# Reading the interface of a nanobody for a HigA2-like domain

The target is a HigA2-like helix-turn-helix domain-containing protein from Cyanophyceae: MTMTQGGDNVFEDLGFGAEEAADLKARADLMIKLRRYILNQGLTTEQAAALLGETQRQINNLMNGEIDLFSVEKLINMLVKTRM

The starting binder is a 123-residue nanobody: QVQLVESGGGLVQAGGSLRLSCAASGFTVSRRAAGWYRQAPGKEREFVAAISGIDDTTYYADSVKGRFTISRDNAKNTVYLQMNSLKPEDTAVYYCAVDGREDSENPFNYDYWGQGTQVTVSS

Computed backbone of the complex, before any changes:
């Protein structure tokens, strides 16, 4: 079972339109990957900001799950810098 | 030998549709991340769409959301990009890319690239 089990997109289950739900799912998936990487590497907020090319405030937003503050494009650029 | 061959490009009027195909040989696209990128003259190559090899989650550039759909047909060993509501700014050479690894957590790291197919959208 994947984390997307059920209707395949939890945001559709919450009533979002199909396009918005797909975008939110993509953001959520990328944010989970980035948070996991930061934790597994034992990075401080300052180290993560430097590595990912973001401010420390944005790293805090990422760790707190502030999905509305990120775009898919920004998250992709951050993920590419992890080289995972 | 491994090869990716794009097809389906061409000239289309604004508002029109095209479906690009990326046929793989020498390996299977199953469980591999795949993506589409495009490059217009004088610009850097830019991300268009990707599909995860793990769970088929799709990702799209902001400029194409709601208009383009990436998909994979494992039986035909082919990755597709359905492009609807085309605009002149979509004019570019489109490249298919596929991850050399199965089940990779990073859907944006590709080892294989096609040679590209031209898409031209006239107003």
């Amino acid at each position: 079972m994947t984390m997307t089990q059920g209707g395949d997109n939890v945001f559709e289950d919450l009533g979002f339109g199909a396009e918005e739900a797909a975008d939110l799912k993509a953001r959520a998936d990328l944010m989970i990957k980035l948070r996991r990487y930061i934790l597994n590497q034992g990075l401080t907020t300052e180290q993560a900001a430097a590595l990912l090319g973001e401010t420390q405030r944005q790293i805090n937003n990422l760790m707190n799950g502030e999905i509305d503050l990120f775009s898919v494009e920004k998250l992709i650029n951050m993920l590419v810098k992890t080289r995972m | 030998q491994v090869q990716l061959v794009e097809s389906g490009g061409g000239l289309v009027q604004a508002g029109g549709s095209l479906r690009l195909s990326c046929a793989a040989s020498g390996f299977t696209v199953s469980r591999r991340a795949a993506g589409w990128y495009r490059q217009a003259p004088g610009k850097e190559r830019e991300f268009v769409a990707a599909i995860s090899g793990i769970d088929d989650t799709t990702y799209y550039a902001d400029s194409v959301k709601g208009r383009f759909t990436i998909s994979r047909d494992n039986a035909k060993n082919t990755v597709y990009l359905q492009m609807n509501s085309l605009k002149p700014e979509d004019t570019a050479v489109y490249y298919c890319a596929v991850d050399g690894r199965e089940d990779s957590e990073n859907p944006f790291n590709y080892d294989y690239w096609g040679q590209g197919t031209q898409v031209t959208v006239s107003s």

The site is mostly helical. It combines the target's hydrophobic L30, I76, L79, V80 and M84 with charged residues such as D23, K25, D29, K33, R36 and E73.

All structures and outcomes here come from evaluating computer-built interfaces, not from measurement. Numbering runs sequentially along each chain, without an antibody scheme. Each variant is compared with the reference, the best design so far. At first this is the starting nanobody, which has no reliably modelled placement on the target.

## N106F and F108Y

What do N106F and F108Y do in the binder's CDR3?

Prediction: The variant scores below the reference. An amide becomes an aromatic ring and an existing ring gains a hydroxyl, but neither design docks reliably, so contacts offer no explanation.

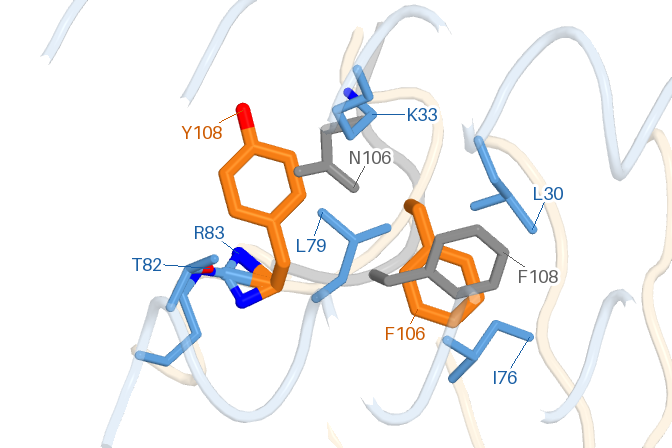
N106F and F108Y near target L30, I76 and L79, old binder overlaid on the new pose, with old side chains gray, new ones orange and target residues blue. These views use one predicted model apiece and draw its polar contacts as dashes; the text counts only contacts that most of the models share.

## Y59D and N106M

How does Y59D in CDR2 fare with N106M in CDR3?

Prediction: The pair is expected to be harmful. A ring gives way to a short acid and an amide to a flexible hydrophobic chain, with the placement still uncertain.

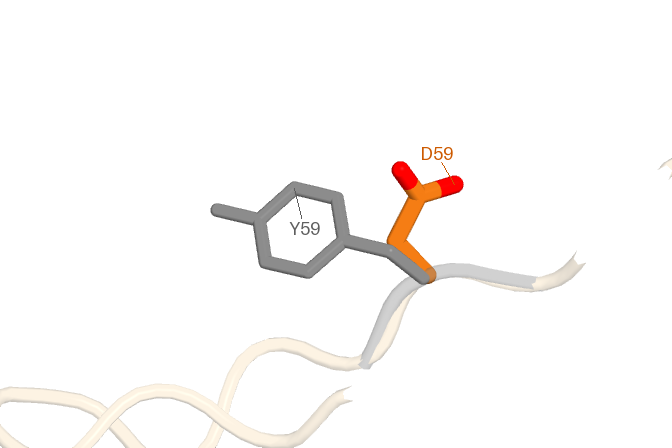
Y59D, old binder overlaid on the new pose, with no target residue close enough to draw.

## N106D and F108P

What if CDR3 takes N106D and F108P?

Prediction: This scores below the reference. Aspartate adds charge, while proline removes a ring and restricts the backbone. No dependable pose shows which matters.

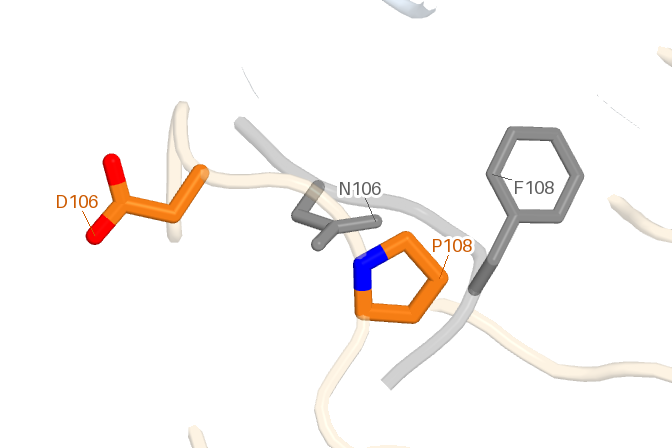
N106D and F108P, old binder overlaid on the new pose, with no target residue within drawing range.

## E105D and N106V

What follows from E105D and N106V, neighbors in CDR3?

Prediction: They are predicted to be harmless, scoring about level with the reference. A pose does emerge: binder D105 rests against target K33 and forms a salt bridge with it, while V106 grazes target L30 and K33. The acid suits the lysine, but the substitutions are not kept.

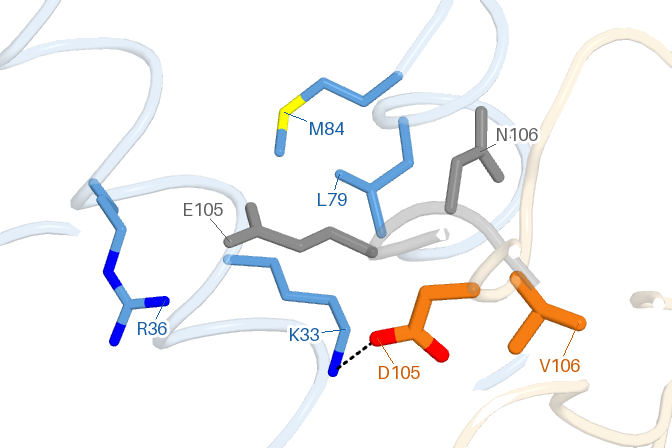
E105D and N106V with target K33, R36, L79 and M84.

## Y59P and F108I

How do Y59P in CDR2 and F108I in CDR3 compare?

Prediction: They score below the reference. Two aromatic rings become smaller aliphatic side chains, and the docking is too uncertain to explain the drop.

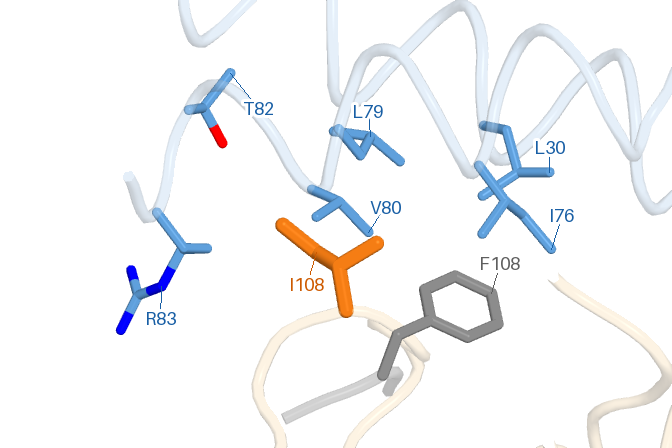
F108I with target L30, I76, L79 and V80.

## Y59E and F108N

What about Y59E and F108N at the same positions?

Prediction: These are predicted to be harmful. Both replacements are polar and offer less hydrophobic surface, though again there is no trustworthy interface to inspect.

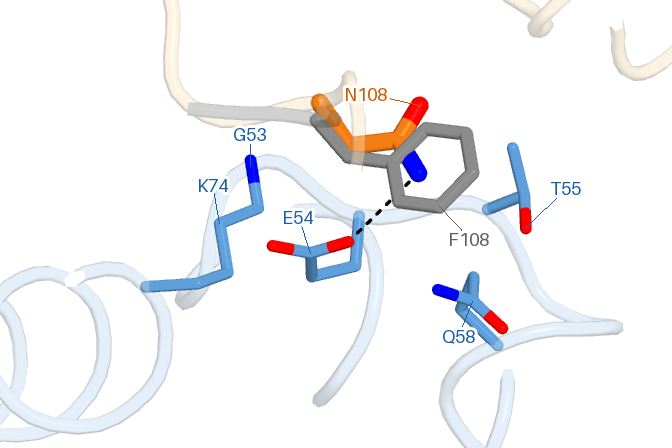
F108N near target E54, T55 and K74, old binder overlaid on the new pose.

## P107R and F108M

What happens with P107R and F108M in CDR3?

Prediction: The variant falls below the reference. The loop gains a positive charge and loses both a rigid proline and an aromatic ring. Its contacts remain unresolved.

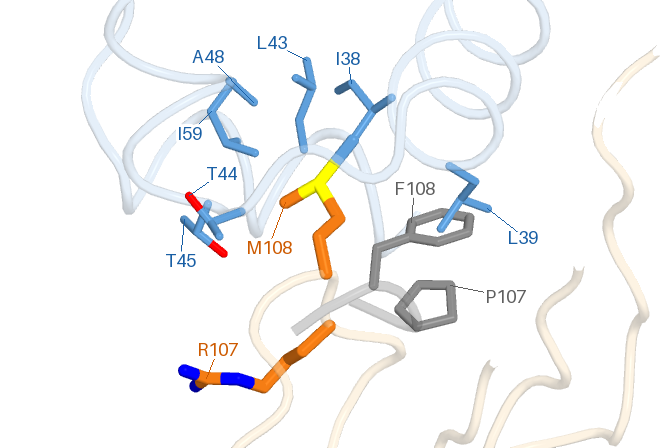
P107R and F108M near target I38, L39 and L43, old binder overlaid on the new pose.

## I54R and T58L

How does CDR2 respond to I54R and T58L?

Prediction: The pair is predicted to be helpful, and both substitutions enter the reference. The nanobody now adopts a defined pose, yet its R54 makes no consistent contact and its L58 only brushes target A26. So little contact does not explain the gain, and neither substitution can be credited alone.

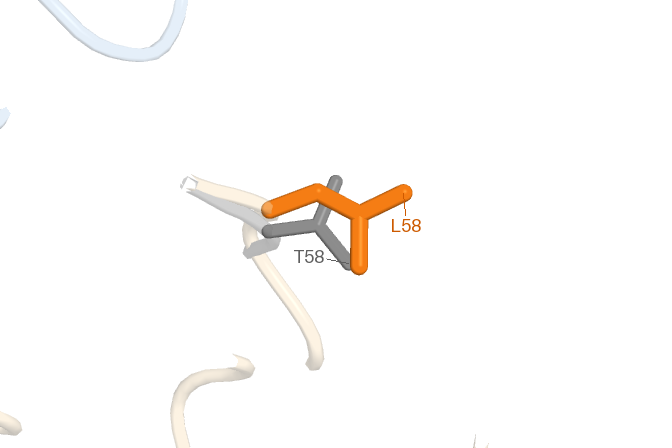
T58L, with no target residue near enough to draw.

## S104D and N109V

What do S104D and N109V do to CDR3?

Prediction: They score far below the new reference. Binder S104 has no regular partner beforehand and N109 just reaches target M84. With the acid and the branched valine, the pose becomes unreliable, a loss those sparse contacts cannot account for.

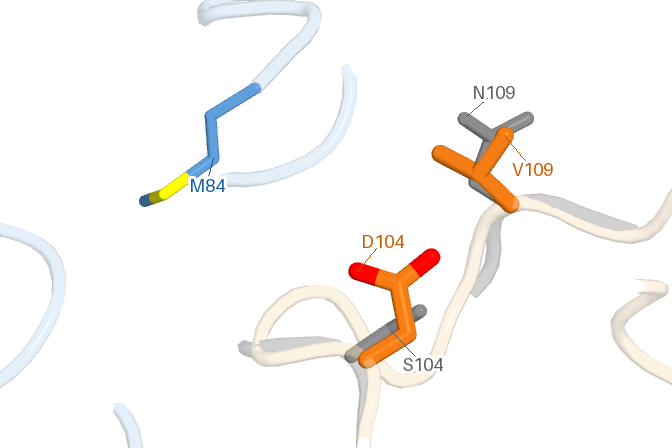
S104D and N109V near target M84, variant overlaid on the earlier design's pose.

## A33G and N109V

What if N109V comes with A33G in CDR1?

Prediction: This pairing is expected to be harmless, with no clear gain, and is not kept. Binder position 33 has no lasting contact either way, and V109 gives up the light touch on target M84. Binder N106 gains a hydrogen bond to the backbone of target L79. Since valine is tolerated here, S104D is the likelier cause of the previous drop.

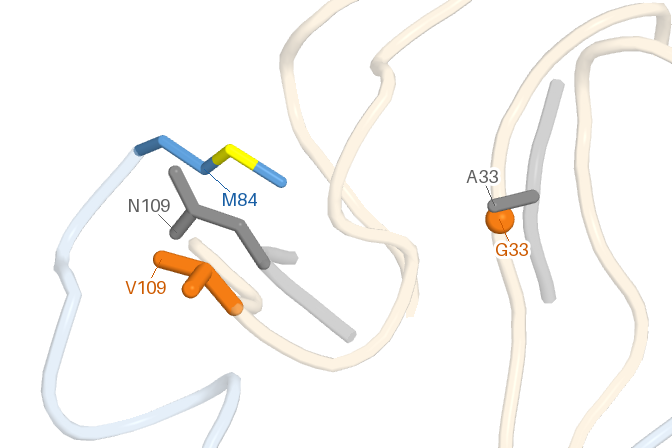
A33G and N109V with target M84.

## E105D and N106W

How does CDR3 take E105D with N106W?

Prediction: The variant scores far below the reference. Beforehand, the backbone of binder E105 hydrogen-bonds to target K33, and N106 lies against target L79 and M84. Afterward, no reliable pose remains. Tryptophan may be too bulky, since E105D is tolerated alongside valine, although that is in the starting background.

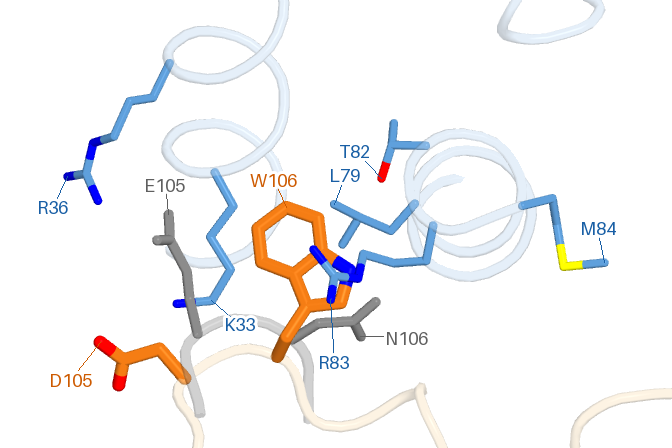
E105D and N106W with target K33, R36, L79 and M84.

## T57Q and N109M

What is the effect of T57Q in CDR2 and N109M in CDR3?

Prediction: The variant scores far above the reference and replaces it, so both substitutions carry forward. Where binder T57 has no steady partner, the longer Q57 hydrogen-bonds to target K25 and rests on D29. Binder M109 packs against target V80, replacing asparagine's marginal contact with M84. Extra reach plausibly helps both, bringing an amide to a charged patch and a hydrophobic chain to a hydrophobic one.

Elsewhere, binder Y59 trades packing on target V72 for D29, while binder R101 and N106 gain hydrogen bonds to the backbones of target M84 and L79, respectively. The gain cannot be divided between the two substitutions.

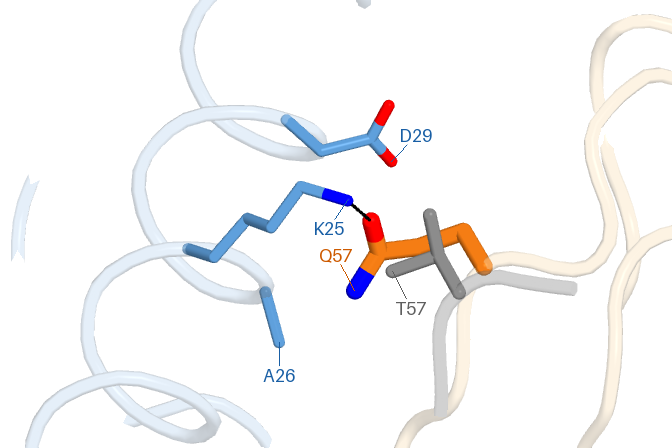
T57Q with target K25, A26 and D29.

## N106L and F108Y

What comes of N106L and F108Y in CDR3?

Prediction: They are predicted to be very harmful, and the defined pose is lost. In the reference, binder N106 bonds to the target's L79 backbone and packs against L79 and M84, while F108 sits on target L30, I76 and L79. Leucine's side chain cannot make that bond, and tyrosine's hydroxyl may suit the hydrophobic patch poorly.

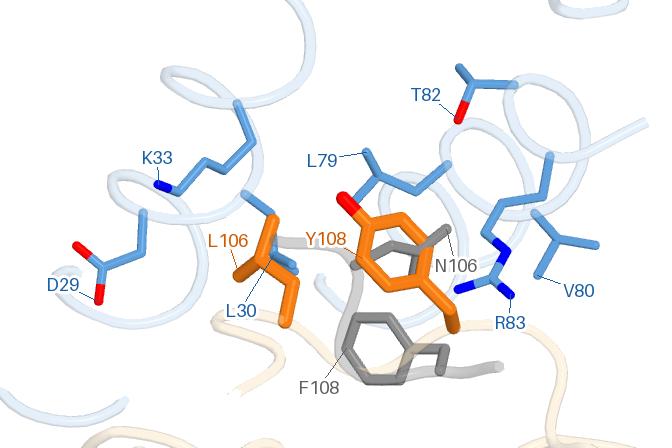
N106L and F108Y with target L30, K33, L79 and V80.

## Y59H and E105Y

How do Y59H in CDR2 and E105Y in CDR3 fare?

Prediction: The result is far below the reference, with no dependable placement. Binder Y59 normally covers target A26, D29 and L30 and hydrogen-bonds to D29, a combination the smaller histidine may not reproduce. Binder E105 has its backbone bond to target K33 and a salt bridge to R36, and uncharged tyrosine cannot supply that bridge.

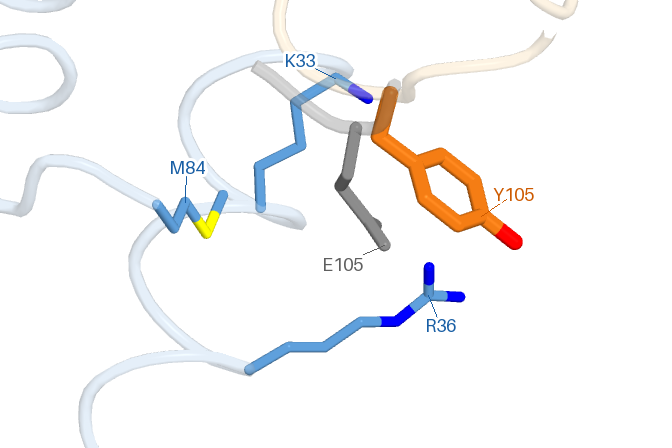
E105Y near target K33, R36 and M84, variant overlaid on the earlier design's pose.

## L58F and N106Y

What happens when L58F in CDR2 joins N106Y in CDR3?

Prediction: The pair scores far below the reference. Binder F58 skims target A26, as leucine does. Y106 packs against target L79 and R83 but lacks asparagine's backbone bond and M84 contact. Binder Y59 stops packing on target D29, and R101 loses its bond to M84. Binder E46 also replaces D62 as the acid unfavorably near target E73. The ring at 106 may be shifting the wider interface.

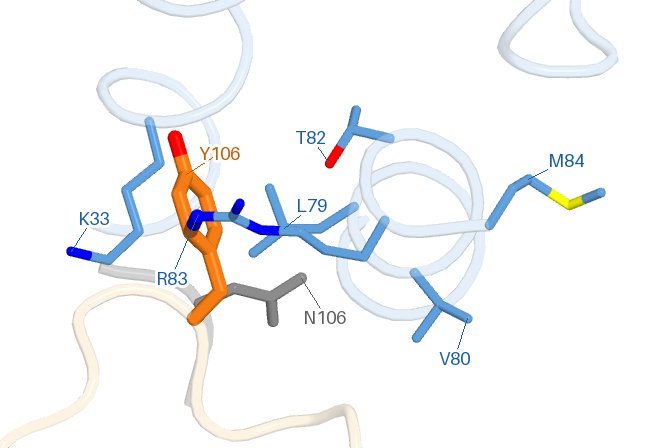
N106Y with target L79, R83 and M84.

## Y59Q and N106Q

What does glutamine do in both loops, as Y59Q and N106Q?

Prediction: It is predicted to be very harmful, leaving the docking uncertain. Q59 can hydrogen-bond but has no ring to lay over target A26 and L30. Q106 keeps the amide on a longer chain, perhaps misplacing it relative to the target's L79 backbone.

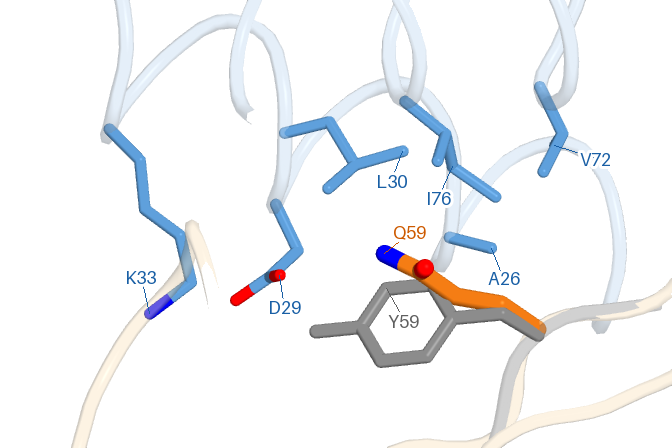
Y59Q near target A26, D29 and L30, variant overlaid on the earlier design's pose.

## N106W and F108L

How do N106W and F108L compare in CDR3?

Prediction: They score far below the reference and yield no reliable pose. Tryptophan replaces the compact amide beside target L79 and M84. Leucine stays hydrophobic but may cover target L30, I76 and L79 less fully than phenylalanine.

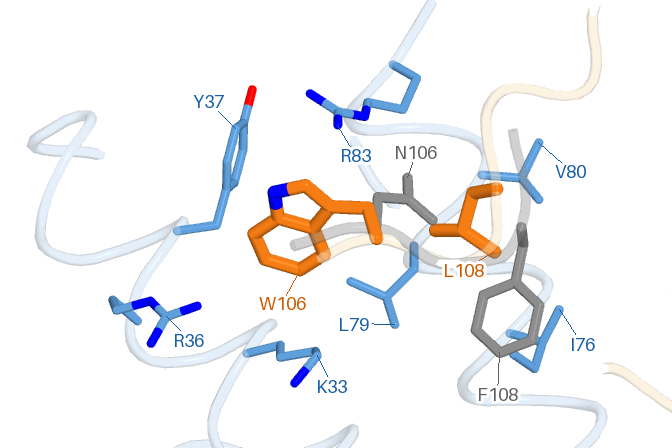
N106W and F108L with target K33, I76, L79 and V80.

## The overall best design

The best design carries I54R, T57Q, T58L and N109M. It scores far above the start, and its interface is modelled with confidence.

Its sequence is: QVQLVESGGGLVQAGGSLRLSCAASGFTVSRRAAGWYRQAPGKEREFVAAISGRDDQLYYADSVKGRFTISRDNAKNTVYLQMNSLKPEDTAVYYCAVDGREDSENPFMYDYWGQGTQVTVSS

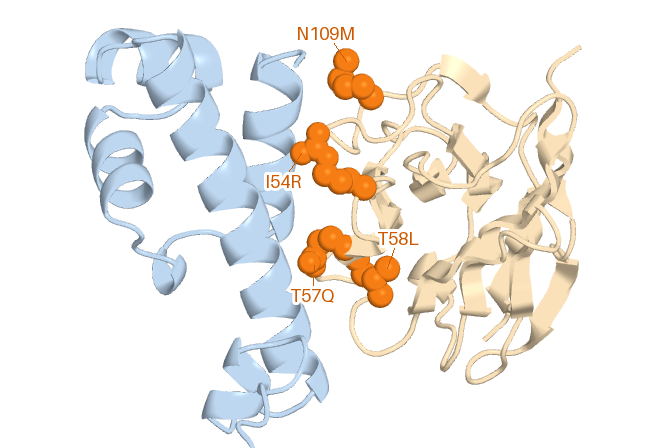
The final complex, target pale blue and binder pale orange, with side chains that differ from the start as orange spheres.

## What this target wants

The predictions favor hydrophobic cover for the target's L30, I76, L79 and V80, supplied by binder F108, M109 and framework F47. Around it, they favor well-placed polar groups: binder Q57's long amide for target K25, Y59's ring and hydroxyl for the D29 region, and E105's acid for R36. The binder's compact N106 and its R101 bond to the target backbone at L79 and M84. In the framework, A61 rests on target E73 and K65 forms a salt bridge with D23.

The predictions argue against replacing Y59 or F108, putting a ring at 106, or adding an acid at 104, though every substitution is tested in a pair. Like charges remain close, with binder D55 near target D29, D62 near D23 and E73, and K65 near R27. No variant changes those binder residues, so any benefit from doing so is unknown.